Target, a bacterial MPN domain-containing protein: MTLTIAIADRDELCRRAAGSRNEVCGLLLGSGLRVERLLACRNVAADPAVRFEIDPAALIGAHRAARNGGPAVIGHYHSHPSGDARPSPRDAADAAPDGSIWIVVAGDTVTAWRAVAAGAWHGRFDPLPITPGPDRL

Starting binder, a nanobody: EVQLVESGGRLVRTGGSLRLSCAASGSTHSISYMGWFRQAPGKEREVVALINLREDYEWHADFVKGRFTISRDNAKNTVYLQMNSLKPEDTAVYYCAALDKKMLNYYWGQGTQVTVSS

Here is the predicted structure of the unmutated complex.
Amino acid sequence: MTLTIAIADRDELCRRAAGSRNEVCGLLLGSGLRVERLLACRNVAADPAVRFEIDPAALIGAHRAARNGGPAVIGHYHSHPSGDARPSPRDAADAAPDGSIWIVVAGDTVTAWRAVAAGAWHGRFDPLPITPGPDRL
Amino acid sequence: EVQLVESGGRLVRTGGSLRLSCAASGSTHSISYMGWFRQAPGKEREVVALINLREDYEWHADFVKGRFTISRDNAKNTVYLQMNSLKPEDTAVYYCAALDKKMLNYYWGQGTQVTVSS
């Protein structure tokens, strides 16, 4: 099982992370294990340099669009300005075991994970290899 | 199961003020946000304001910014919507909502009617 993401989107994740001292975050839109679009979201956490909270209005809107025929919300991404591109213990504590995709970005490193009940990483996350996907039109 | 009970909706004049309240009860451990949605006749239900129950930050839709303020009781499980400078366009049924962190599961109150007359 691999996550498919276009090279341009992977590069965009790195650019967004590099452009901020705060954790950046957003939504992964697509189907199954294929990322079709990134949706940048405001980080509304009280201390955004070390935490993230996705703007709830953006999340509400994305789910409405999916119910109306748009791409599904298959997961989210966030960055770690600290430089560790792996989910933290806090990420694991906050994650539901719902099979959603977590992308973590640090520097030039992009990793992907599935949130599961008995994951190999912090008891919550199984690593999900990334394969380059087709270019967007 | 979460139950939400709204109160405070009534008829007010343009420029008036109104305070809505919502008490939550039941199994609230999965709730991350509470807030208010509204539905005018012939329109889709739309989010008005939300408050995060863990980190105490607030969000307001642009169309109410500066006029409406969401707040909560420090004793928890009760949220308020202070509505100032009311306009006829604010006429709607206002619903209290409780939402999980992913915004996938909603609990709704029964709604309270706000009517703003010219």

The site spans a target helix bearing P56, L59, I60 and H63, and nearby loops carrying the acidic E53 and D98. Numbering is sequential along each chain, not by antibody convention. All structures and binding effects here are predicted, not measured.

Q: Binder L50 touches target P56, and binder K101 forms a salt bridge with target E53. What do L50M and K101R do?

A: The mutant badly underperforms the starting design in silico. No reliable pose emerges, so contacts cannot explain why.

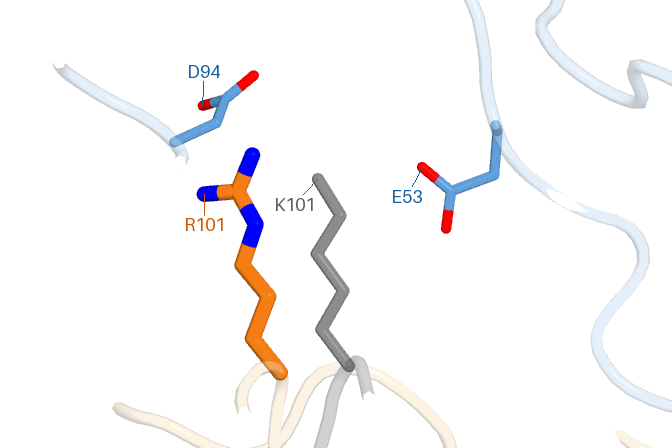
K101R overlaid on the earlier pose, with the old side chain gray, the new one orange, and target E53 and D94 blue. Throughout, dashed lines are the polar contacts of just the one model drawn; some don't hold up in repeat predictions, and the text doesn't count them.

Q: What about Y57V, where tyrosine rests on target V44, with K101N at that same salt bridge?

A: These edits are expected to reduce affinity greatly. The binder's placement is uncertain, though losing a ring and a positive charge may both matter.

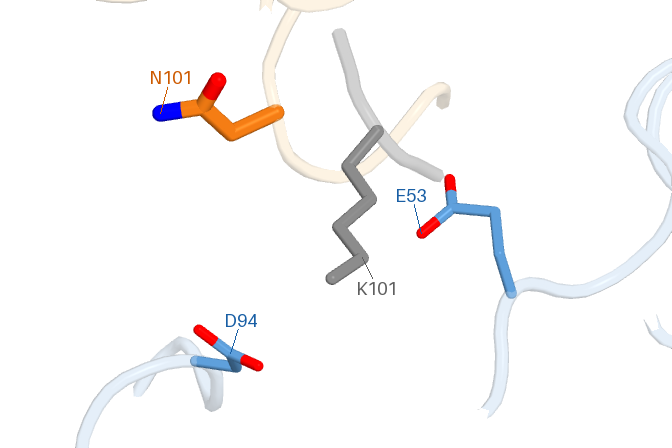
K101N overlaid on the earlier pose, near target E53 and D94.

Q: How does S32R, at a serine without lasting contacts, fare with K101R, opposite target E53?

A: The pair far outperforms the start in silico and becomes the running best. Both arginines form salt bridges with target E53 and D94, and binder R101 also lies against target F52 and hydrogen-bonds to its backbone. Their broad, charged tips probably suit this acidic patch, although neither edit is tested alone.

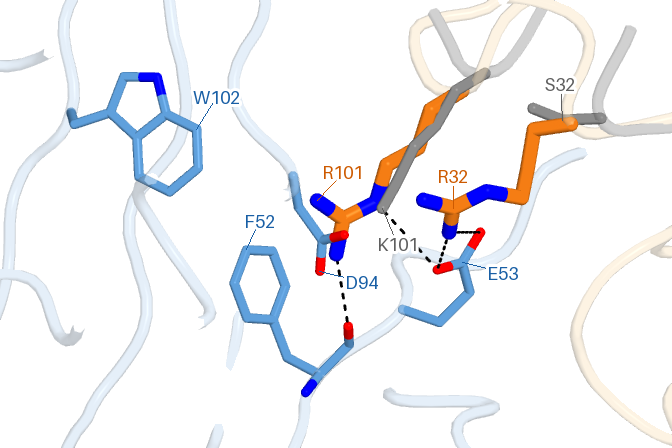
S32R and K101R with target F52, E53, D94 and W102.

Q: Binder Y33 hydrogen-bonds to target E53 and touches target P56, while binder L104 meets target H63. What follows from Y33W and L104I?

A: The combination is computed to be favorable and is carried forward. Binder W33 lies against target E53 and P56, whereas I104 only grazes the target. The larger ring may add useful packing.

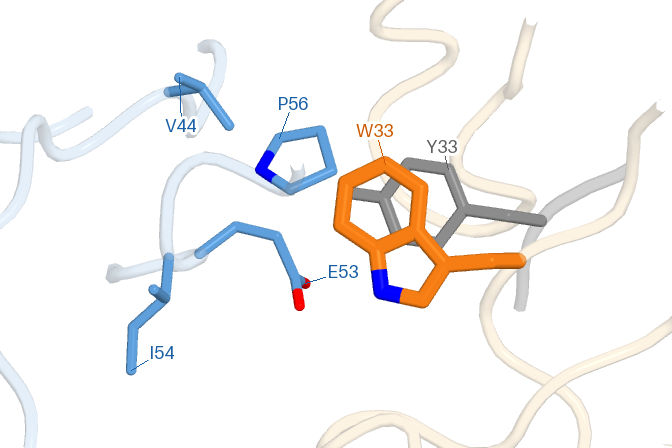
Y33W among target V44, E53, I54 and P56.

Q: Binder N52 hydrogen-bonds to target E53, and binder R101 engages target F52 and E53. What happens with N52D and R101K?

A: Predicted affinity falls sharply, and no dependable pose is found. Aspartate might repel target E53, and lysine may not reproduce arginine's contacts.

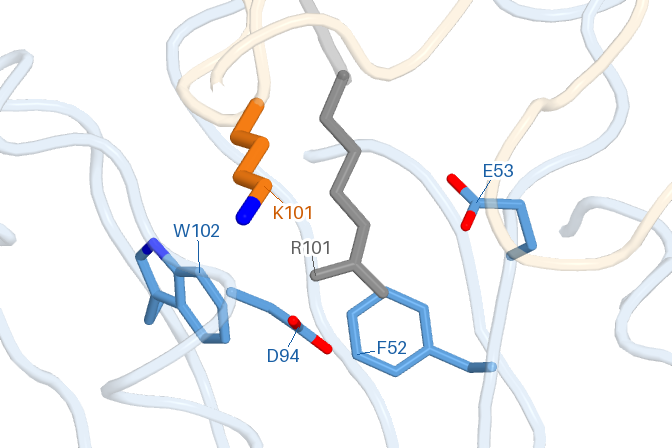
R101K overlaid on the earlier pose, near target F52, E53 and D94.

Q: What if W33R replaces the ring on target E53 and P56, and R101M the arginine on target F52 and E53?

A: The result is computed to be highly unfavorable. Binder R33 pairs with target E53, and binder M101 touches target F52, H76 and W102. Apparently these contacts cannot replace the ring's packing and the original arginine's bonds.

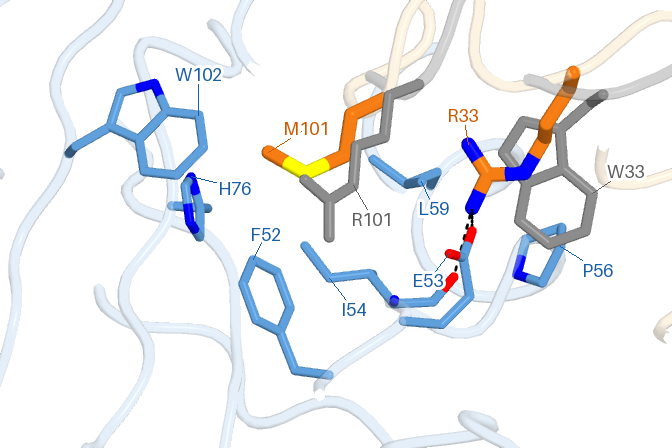
W33R and R101M with target F52, E53, P56, H76 and W102.

Q: Binder L99 has no stable contact, while M103 sits on target P56, L59 and I60. How do L99F and M103W compare?

A: They underperform the running best in silico by a wide margin. Binder W103 reaches target H63 but leaves target P56, and binder F99 stays unengaged. The bulk may shift the interface, since binder R101 loses its hydrogen bond to target F52.

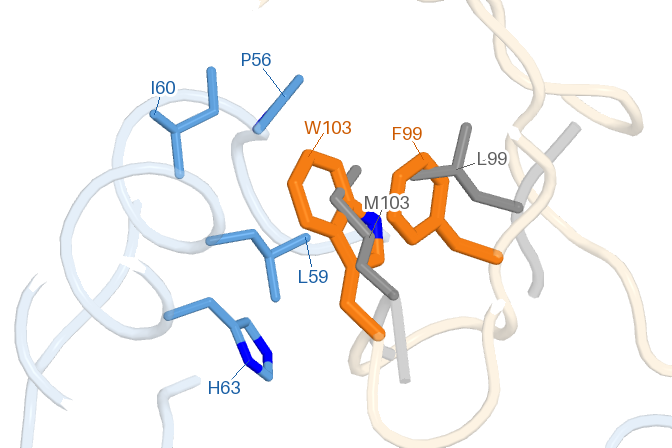
L99F and M103W with target P56, L59, I60 and H63.

Q: Binder N52 bonds to target E53, and binder E55 to target R51 and the A46 backbone. What comes of N52H and E55F?

A: A large reduction in affinity is expected. Both new rings touch the target, but those polar bonds vanish, probably outweighing any relief of repulsion between binder E55 and target E53.

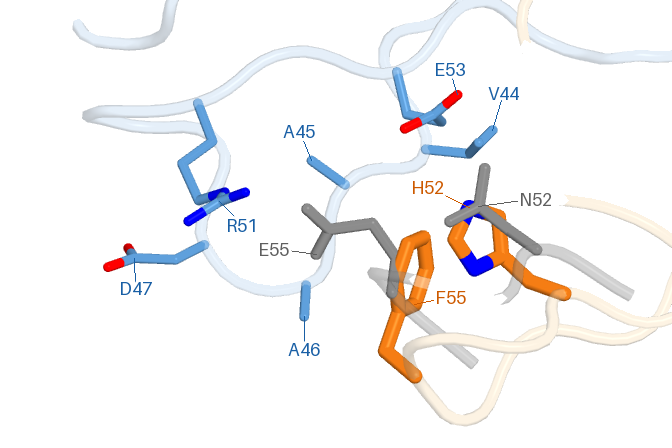
N52H and E55F near target V44, A45, A46, R51 and E53.

Q: Binder R32 bridges target E53 and D94, and binder Y57 contacts target R42, V44 and P56. What do R32N and Y57P bring?

A: In silico, this mutant underperforms severely. Binder N32 offers only a hydrogen bond to target E53, and the proline scarcely reaches the target. Lost salt bridges and aromatic packing are plausible causes.

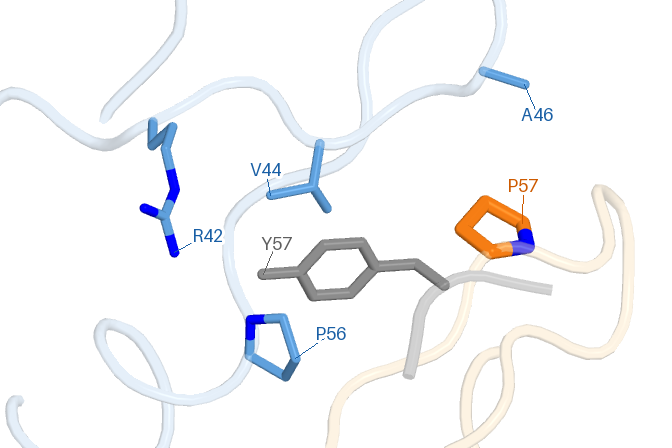
Y57P beside target R42, V44, A46 and P56.

Q: How about W33L, at the ring covering target E53 and P56, with N52H, at another partner of target E53?

A: Together they are computed to be strongly unfavorable. Histidine keeps the hydrogen bond, but leucine touches only target P56, and binder R32 loses its packing against target E53. Thinner coverage of that glutamate may contribute.

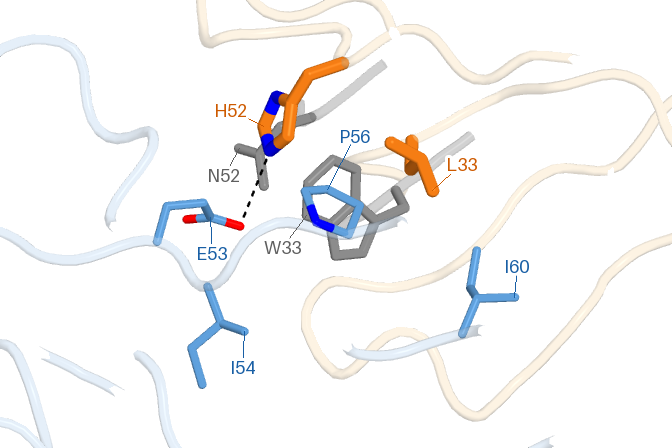
W33L and N52H with target E53, I54, P56 and I60.

Q: Binder L50 brushes target P56 and I60, and binder I104 skims target H63 and D98. What is the effect of L50I and I104L?

A: They are expected to reduce affinity. Binder I50 rests on target P56, and binder L104 remains peripheral. Binder D100 approaches the like-charged target D98, but the contacts give no clear explanation.

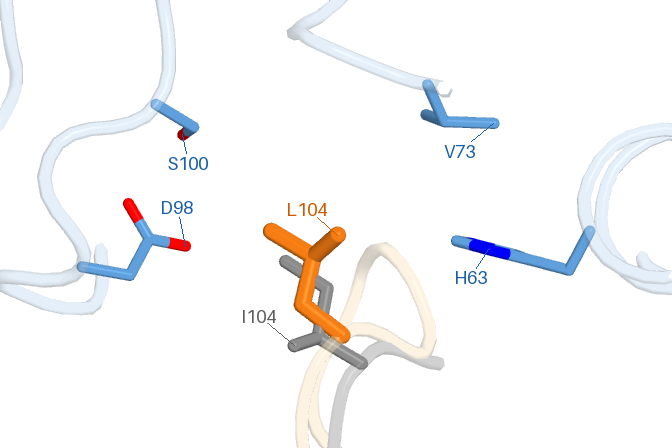
I104L near target H63, V73, D98 and S100.

Q: Binder E55 and R101 form salt bridges with target R51 and E53, respectively. What changes with E55D and R101N?

A: The mutant greatly underperforms in silico. Binder D55 still bonds to the target A46 backbone, but binder N101 makes little contact and both salt bridges disappear. The shorter side chains probably lack reach, and asparagine also lacks charge.

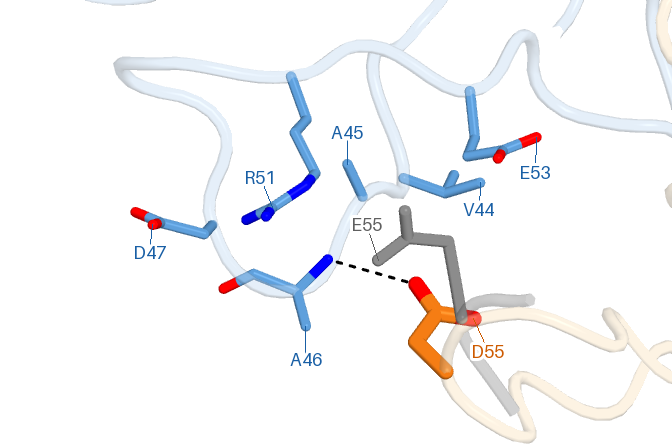
E55D with target A45, A46, R51 and E53.

Q: Binder D56 lacks a lasting contact, while K102 hydrogen-bonds to target H63, H76 and S100. Where do D56P and K102F lead?

A: They are expected to enhance affinity, giving a new running best. The proline meets target A46. Binder F102 nestles among target F52, I54, H76 and W102 and keeps its backbone bond to target H63. This largely aromatic pocket plausibly suits a nonpolar side chain, while proline may stiffen its own loop; either edit could contribute.

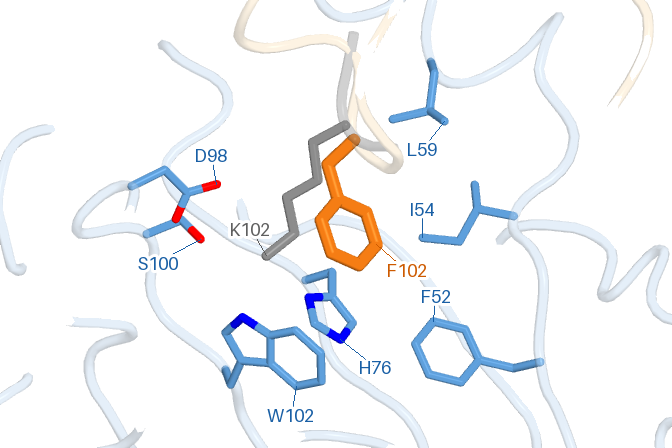
K102F among target F52, I54, H76, S100 and W102.

Q: Binder W33 covers target E53 and P56, and binder R54 pairs with target D94. How do W33I and R54N turn out?

A: The edits are computed to be very unfavorable. Neither new residue holds a contact, suggesting that the ring, the salt bridge or both matter.

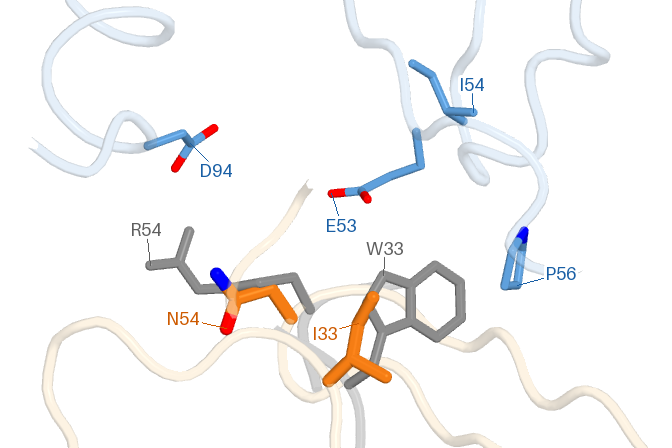
W33I and R54N with target E53, I54, P56 and D94.

Q: Binder L50 now touches target P56 and I60, and binder F102 occupies the aromatic pocket. What results from L50V and F102L?

A: Predicted affinity is essentially unchanged, and the running best stays. Valine retains target P56, while leucine contacts target L59, G75 and H76 and preserves the backbone bond. Smaller nonpolar residues seem tolerated in this combination.

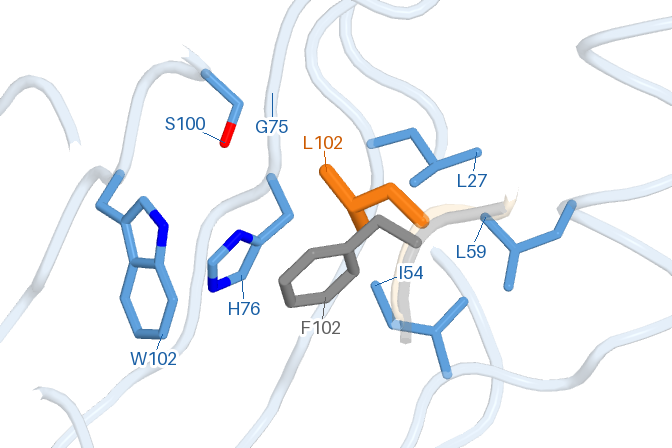
F102L among target I54, L59, G75, H76 and W102.

The best design overall carries S32R, Y33W, D56P, K101R, K102F and L104I, and far outperforms the start in silico: EVQLVESGGRLVRTGGSLRLSCAASGSTHSIRWMGWFRQAPGKEREVVALINLREPYEWHADFVKGRFTISRDNAKNTVYLQMNSLKPEDTAVYYCAALDRFMINYYWGQGTQVTVSS

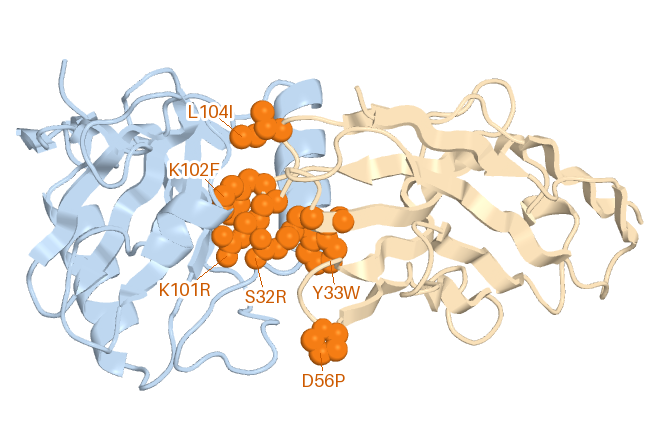
The final complex, with the target pale blue, the binder pale orange and side chains that differ from the start as orange spheres.

Against this target, the predictions favor arginines at binder positions 32, 54 and 101, facing the acidic patch of target E53 and D94, with binder W33 and N52 alongside. They also favor nonpolar packing: binder M103 on the helix, and phenylalanine or leucine at 102 beside target H76. Binder E55 and Y57 supply polar bonds to target R51 and R42.

The predictions discourage removing those arginines, shrinking binder residues 33, 55 or 57, adding an acid at 52, or enlarging 103. Because the edits come in pairs, each single-position preference remains an inference.